Side-chain swaps in a nanobody directed at a RelE/ParE family toxin

The target was a RelE/ParE family toxin from a type II toxin-antitoxin system of Rhizobiaceae. The site was a helical surface where hydrophobic side chains lay among acidic ones, and the binder was a 117-residue nanobody. All structures and binding outcomes described here were computed, and none was measured.

Target sequence: MSGTRKVQRLLSVASFQFTDSATADVDAILSYTLKTWGDDQAVAYVGGLYELLGLLSANPASGRLRRDLSPELRSFPYREHVVFYVPSGDGIMVIRVLHGRQSVRSLLSSP

Starting nanobody: QVQLQESGGGLVQPGGSLRLSCAASGFTDSILFQRWYRQAPGEEREFVAFIAGRRGTTNYADSVKGRFTISRDNGKNTLYLQMNSLKPEDTAVYFCVAVTFDNERSWGQGTQVTVSS

Residues were numbered sequentially along each chain, without an antibody scheme. In the starting model, the binder's CDR1 loop covered the target's Leu30, Leu34 and Val43 and paired with Asp39. CDR2 ran along the target from Thr23 to Lys35, while CDR3 reached its Leu11, Asp40 and Tyr50. Each variant was compared with the reference, meaning the best design up to that point.

When isoleucine in place of Leu32, asparagine in place of Arg55 and tyrosine in place of Phe101 were introduced into the starting binder, predicted binding declined. The original residues, one per loop, had rested on the target's Leu30, Val43 and Val46, on Thr23, Ala24 and Asp27, and on Leu11 and Tyr50, respectively. The variant could not be placed reliably, and no single swap could be blamed.

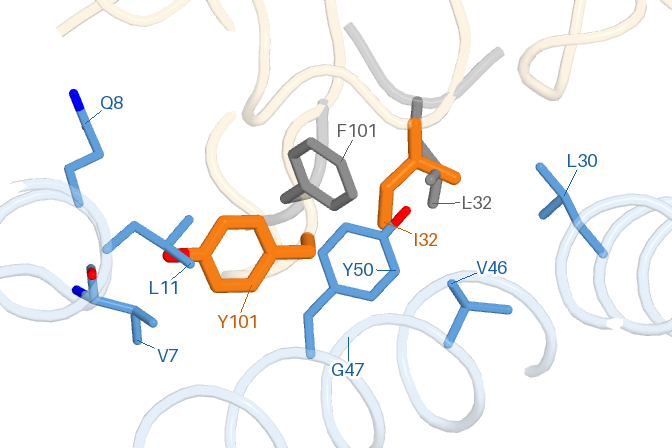
Tyrosine in place of Phe101 and isoleucine in place of Leu32 near the target's Leu11, Leu30, Val46 and Tyr50, with old side chains gray, new ones orange and target residues blue. These views use one predicted model apiece and draw its polar contacts as dashes; the text counts only contacts that most of the models share.

Proline in place of the binder's Arg54 was a predicted loss for binding. The backbone at this CDR2 position had hydrogen-bonded to the target's Asp27, whereas the variant had no dependable pose. Proline lacks an amide hydrogen and restricts the backbone, and either property could have disrupted that bond.

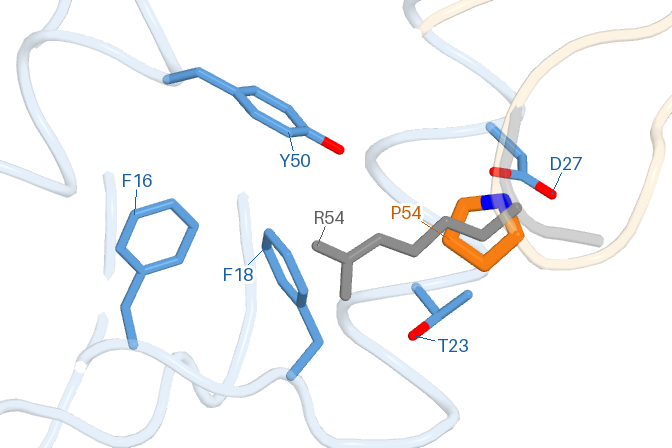
Proline in place of Arg54, with the target's Phe18, Thr23 and Asp27.

According to the model, lysine in place of Arg55, glutamate in place of Asp102 and lysine in place of Arg105 probably raised the binder's affinity. In CDR2, Lys55 kept the backbone bond to the target's Asp27 and added a salt bridge to Asp20, while the binder's Gly56 gained its own backbone bond to Asp27. In CDR3, Glu102 brushed the target's N-terminal region, where aspartate had made no lasting contact, and Lys105 paired with the target's Asp39 instead of Asp40. Better engagement of the acidic residues was a plausible cause, although the contributions could not be separated. All three swaps entered the reference.

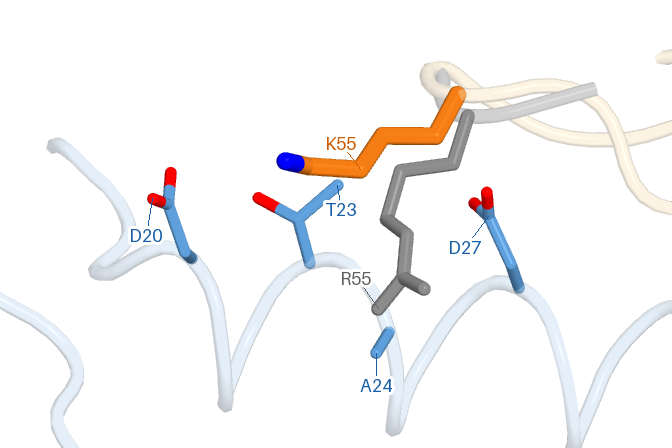
Lysine in place of Arg55, with the target's Asp20, Thr23, Ala24 and Asp27.

The binder was next modified with lysine in place of Leu32, and its predicted affinity fell sharply. The leucine had sat against the target's Leu30 and Val43, and with lysine no convincing complex emerged. Burying a charge on that hydrophobic patch was probably costly.

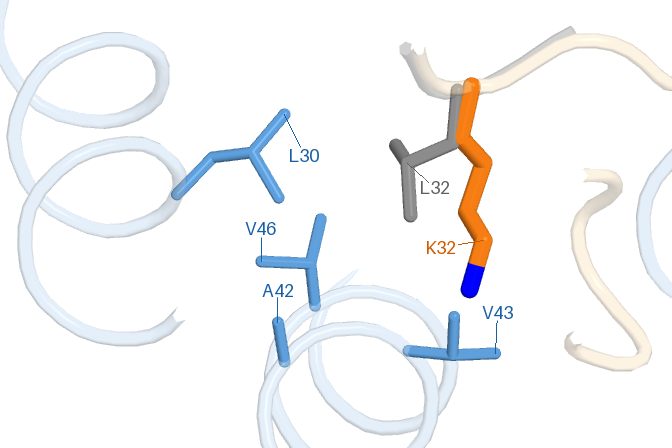
Lysine in place of Leu32, superposed on the earlier pose beside the target's Leu30, Val43 and Val46.

For isoleucine in place of Leu32, leucine in place of Phe50 and glutamine in place of Glu102, the computed verdict was a loss. The binder's Ile32 retained leucine's partners, but its smaller Leu50 held only the target's Leu34 and no longer Lys35, and its Gln102 made no stable contact. Bonds from the binder's Gly56, Asn103 and Lys105 to the target's Asp27, Asp40 and Asp39 also disappeared, suggesting a general loosening.

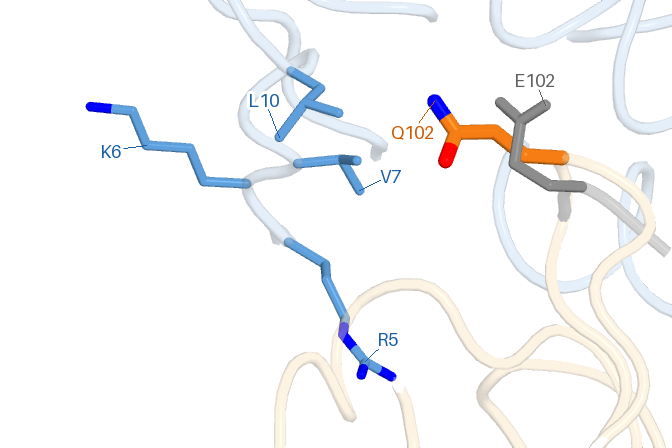
Glutamine in place of Glu102, with the target's Arg5, Lys6, Val7 and Leu10.

When the binder received tyrosine in place of Arg35, asparagine in place of Arg54 and arginine in place of Asn103, modelled binding declined steeply. The original residues had bonded to the target's Asp39, Asp27 and Asp40, respectively. Their replacements met its Val43, the backbone of Leu11 and Ala14, and Glu51, in a different pose. Giving up three polar anchors at once may have dislodged the nanobody.

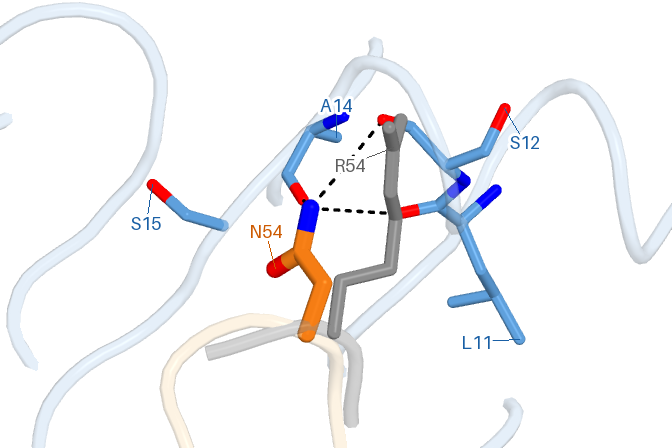
Asparagine in place of Arg54, with the old binder superposed on the new pose near the target's Leu11 and Ala14.

Valine in place of the binder's Asn59 was a loss for predicted binding. Both side chains lay against the target's Lys35. The binder's Leu32 picked up the target's Val46, but its Gly56 lost the bond to Asp27, so the branched, nonpolar residue may have shifted CDR2.

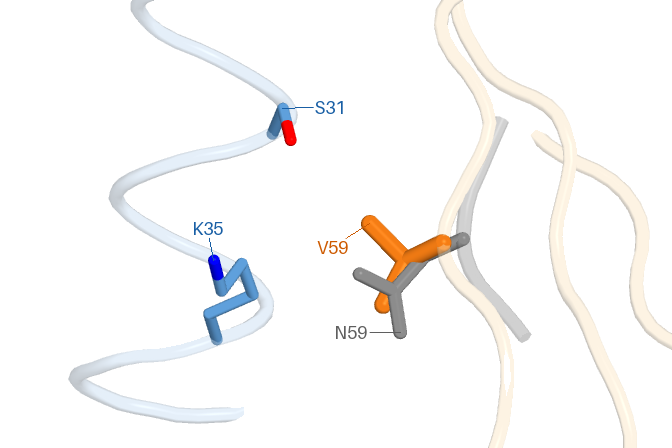
Valine in place of Asn59, with the target's Ser31 and Lys35.

The model indicated that serine in place of the binder's Thr57 probably increased affinity. Threonine had merely rested on the target's Ser31, whereas serine hydrogen-bonded to it and also lay against Asp27. Removing the methyl group apparently let the hydroxyl find a better position. This variant became the reference.

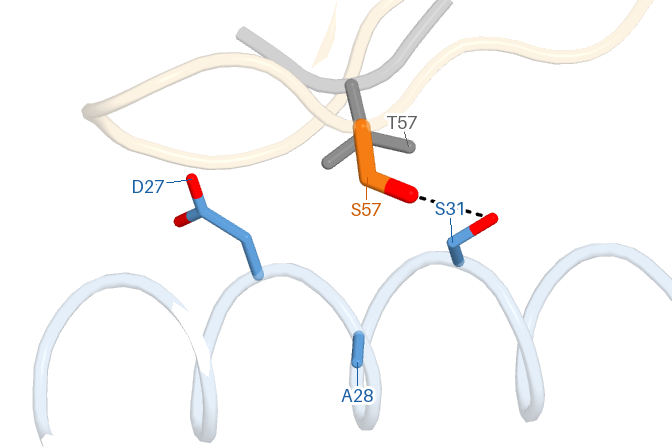
Serine in place of Thr57, with the target's Asp27, Ala28 and Ser31.

With phenylalanine in place of Leu32, tyrosine in place of Gly56 and arginine in place of Lys105, the binder's expected affinity fell. Phe32 added contact with the target's Val46, and Arg105 bridged to both its Asp39 and Asp40. Tyr56, however, only grazed the target's Asp27, to which glycine had been hydrogen-bonded. The added contacts evidently did not compensate, though no swap was isolated.

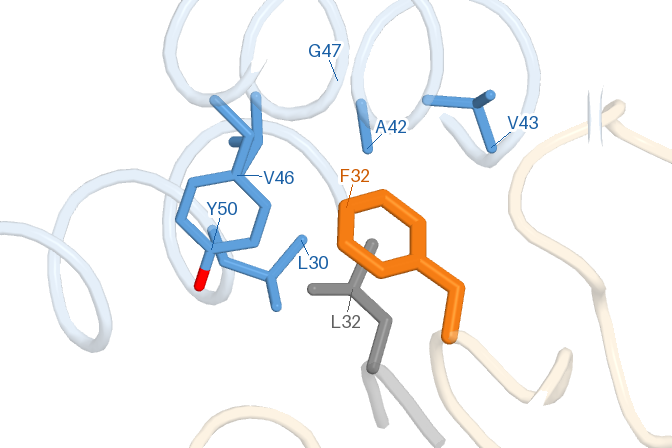
Phenylalanine in place of Leu32, with the target's Leu30, Val43, Val46 and Tyr50.

Proline in place of the binder's Arg54 was then evaluated in the current reference, and the computed verdict was a large loss. Again, a pose with a backbone bond to the target's Asp27 gave way to no reliable placement. The repeat supported the inference that this loop needed an amide hydrogen, or backbone freedom, at that position.

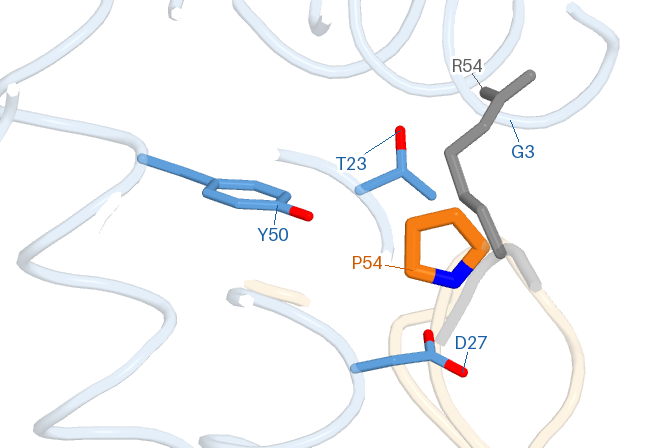
Proline in place of Arg54, with the target's Thr23, Asp27 and Tyr50.

When histidine in place of both Leu32 and Phe33 and arginine in place of Lys105 were introduced into the reference, predicted binding weakened. His32 left the target's Leu30 for Ala42 and Val46 while keeping Val43. His33 kept the target's Leu34 and Asp39, and Arg105 still paired with Asp39. The binder's Gly56 and Ser57 lost their hydrogen bonds. The polar rings were probably poorer partners for this hydrophobic surface.

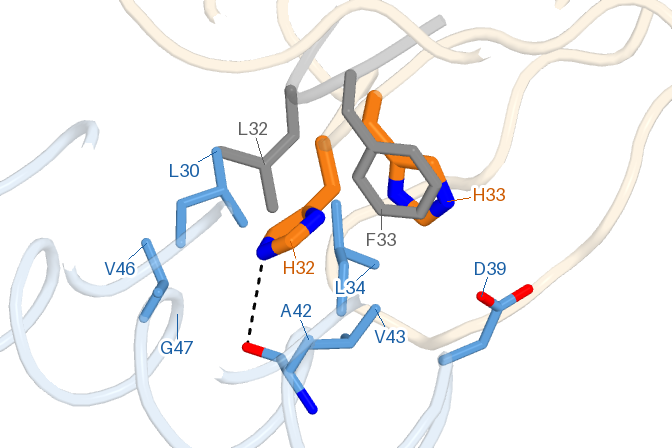
Histidine in place of Leu32 and Phe33, with the target's Leu30, Leu34, Asp39 and Val43.

Tyrosine in place of Phe33, proline in place of Arg35 and serine in place of Asn103 together were a large predicted loss. The binder adopted another pose, with Tyr33 on the target's Gly47 instead of Leu34 and Asp39, Pro35 on its Val43, and Ser103 faintly touching its Glu51. Like the earlier variant that changed pose, this one had surrendered the bonds from the binder's positions 35 and 103 to the target's Asp39 and Asp40, suggesting that they helped set the orientation.

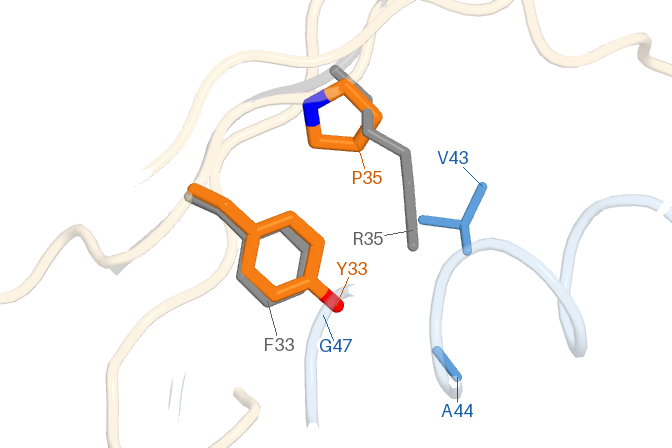
Tyrosine in place of Phe33 and proline in place of Arg35, with the old binder superposed on the new pose near the target's Val43, Ala44 and Gly47.

By the model's estimate, valine in place of the binder's Ala52 probably lowered affinity. Valine kept the contact with the target's Leu30 and also reached Asp27, but the binder's Arg54, Gly56 and Ser57 all lost hydrogen bonds. The extra bulk likely held CDR2 away from the helix.

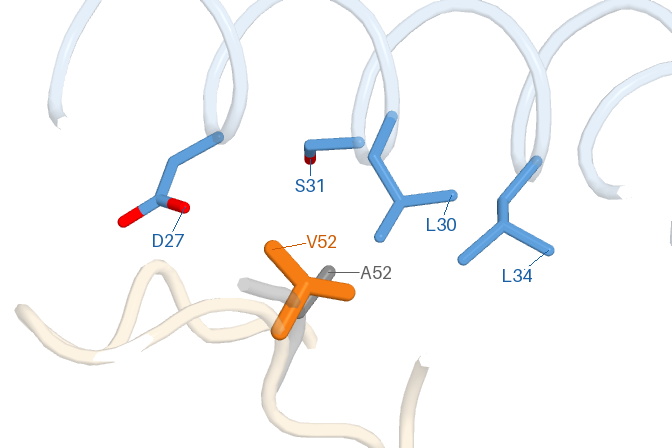
Valine in place of Ala52, with the target's Asp27, Leu30, Ser31 and Leu34.

The binder was then given threonine in place of Val99, and its predicted affinity rose. Both of these similarly shaped CDR3 residues made only marginal contact with the target's Asp39 and Val43, so the contacts did not explain the result. The swap was carried into the reference.

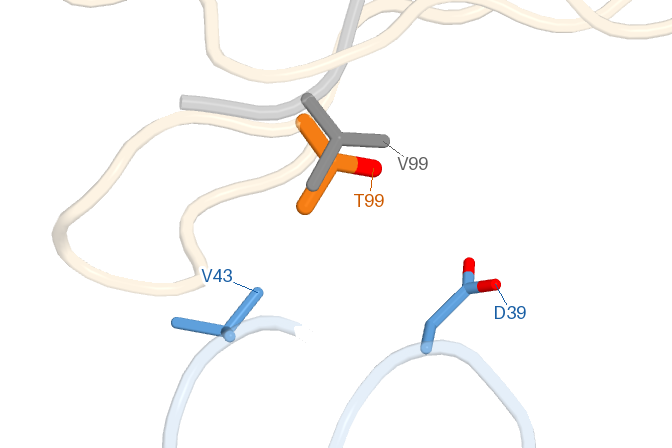
Threonine in place of Val99, with the target's Asp39 and Val43.

For isoleucine in place of both Phe33 and Phe101, with tyrosine in place of Phe50, the modelled verdict was a loss. The binder's Ile33 kept the target's Leu34 but not Asp39 or Val43, its Tyr50 lost the target's Ser31, and its Ile101 traded the target's Leu11 for Gly47. The salt bridge from the binder's Lys55 to the target's Asp20 also broke. The three phenylalanines probably covered the surface better as a group.

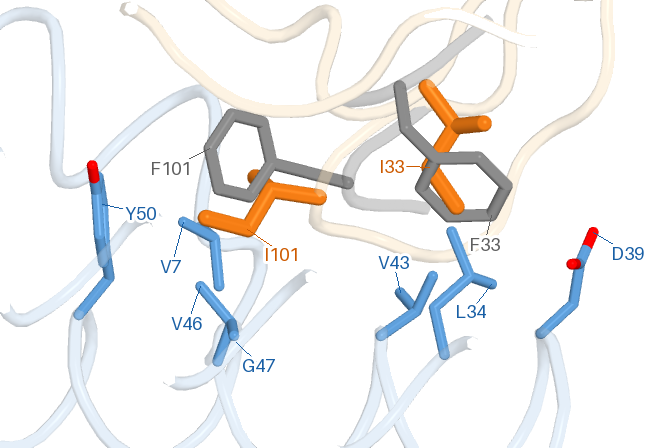
Isoleucine in place of Phe101 and Phe33, with the target's Val7, Leu34, Val43 and Tyr50.

When the reference received histidine in place of Gly53, glutamine in place of Asn59 and histidine in place of Glu102, predicted binding declined markedly. His53 and Gln59 lost their predecessors' light contacts, and His102 only skimmed a region where glutamate had by then settled on the target's Thr4 and Gln8. The binder's Ala52 left the target's Leu30, and its Arg54 lost the bond to Asp27. A ring at position 53 may have crowded CDR2, but its effect was not isolated.

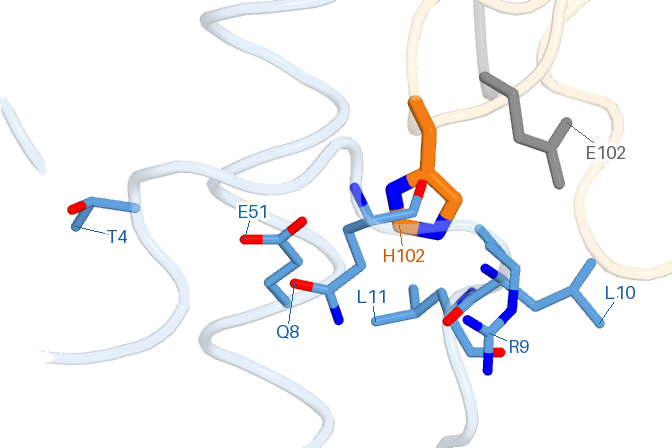
Histidine in place of Glu102, with the target's Thr4, Gln8, Leu11 and Glu51.

Phenylalanine in place of the binder's Leu32, this time alone, was a large loss for predicted binding. The ring kept the target's Leu30 and Val43 and added Val46, but the binder's Gly56 and Ser57 lost their bonds to the target's Asp27 and Ser31. Hydrophobicity therefore seemed insufficient here, and the larger side chain probably tilted CDR2 out of position.

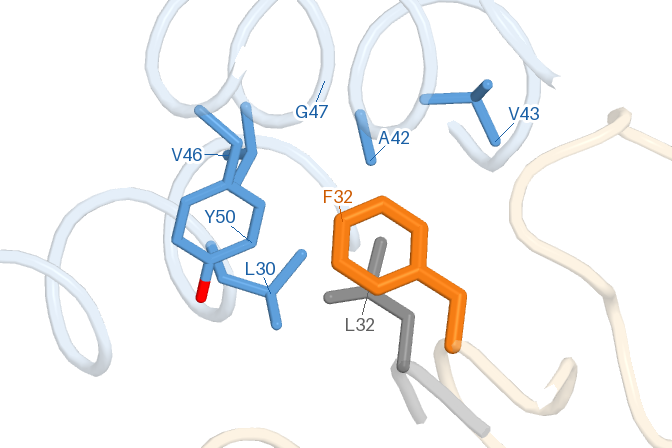
Phenylalanine in place of Leu32, with the target's Leu30, Ala42, Val43 and Val46.

According to the model, methionine in place of Arg35, isoleucine in place of Phe50 and arginine in place of Lys55 probably reduced the binder's affinity greatly. The original residues had supplied salt bridges to the target's Asp39 and Asp20 and a ring over its Ser31 and Leu34. No trustworthy pose remained. Since the starting design had docked with Arg55, the other two swaps were the likelier causes.

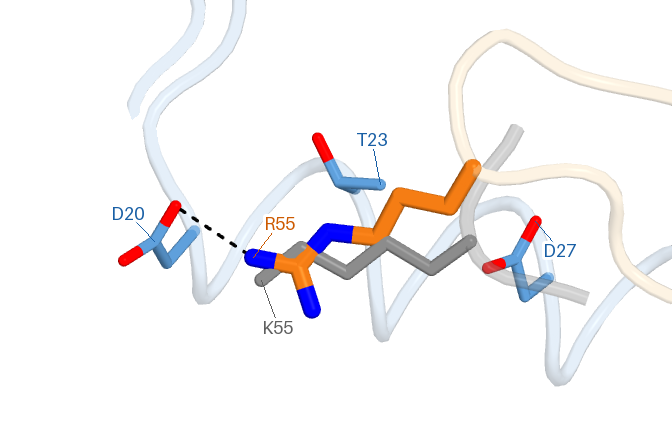
Arginine in place of Lys55, with the target's Asp20, Thr23 and Asp27.

With tryptophan in place of Phe50, the binder's expected affinity fell steeply. The larger ring kept the target's Ser31 and Leu34 and extended to Lys35, but the binder's Gly56 and Ser57 both lost their hold on the target's Asp27. Added bulk again appeared to displace CDR2.

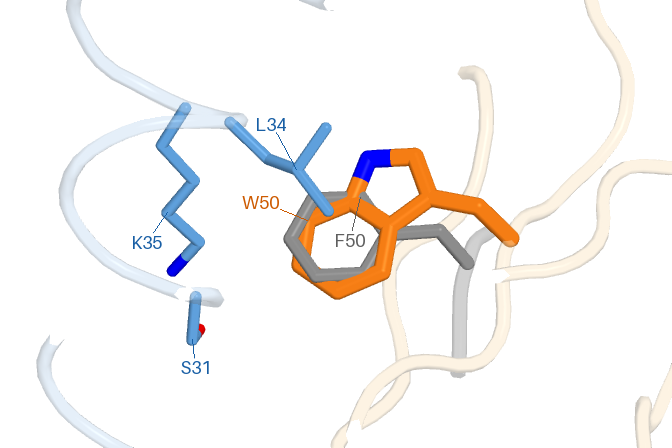
Tryptophan in place of Phe50, with the target's Ser31, Leu34 and Lys35.

The best design overall carried Lys55, Ser57, Thr99, Glu102 and Lys105. It was predicted to bind far better than the starting nanobody, and its interface was modelled with confidence.

Final nanobody: QVQLQESGGGLVQPGGSLRLSCAASGFTDSILFQRWYRQAPGEEREFVAFIAGRKGSTNYADSVKGRFTISRDNGKNTLYLQMNSLKPEDTAVYFCVATTFENEKSWGQGTQVTVSS

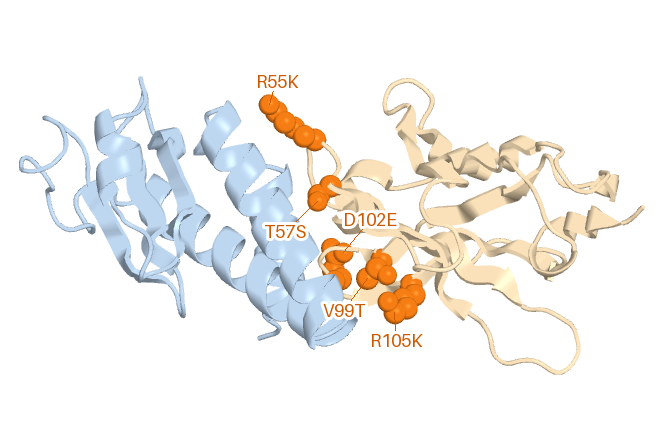
The whole final complex, with the target pale blue, the binder pale orange and side chains that differ from the start as orange spheres.

Overall, the predictions favored a closely fitted hydrophobic center bordered by partners for the target's aspartates. On the binder, Leu32 suited the target's Leu30 and Val43, while phenylalanines at 33, 50 and 101 covered the target's Leu34 and Val43, Ser31 and Leu34, and Val7, Leu11 and Tyr50, respectively. The binder's CDR2 fared best with small residues at 52, 53, 56 and 57, backbone bonds from 54, 55 and 56 to the target's Asp27, and a serine bonded to the target's Ser31. The favored polar set paired the binder's Lys55 with the target's Asp20, Arg35 and Lys105 with Asp39, and Asn103 with Asp40, with the binder's Glu102 against the target's Thr4 and Gln8. These assignments came from combined swaps, and the preference for threonine at binder position 99 remained unexplained. The predictions disfavored lysine at binder position 32, proline at 54, valine at 59 and extra bulk at 32, 50 or 52, where added contact came at the expense of hydrogen bonds to the target's Asp27.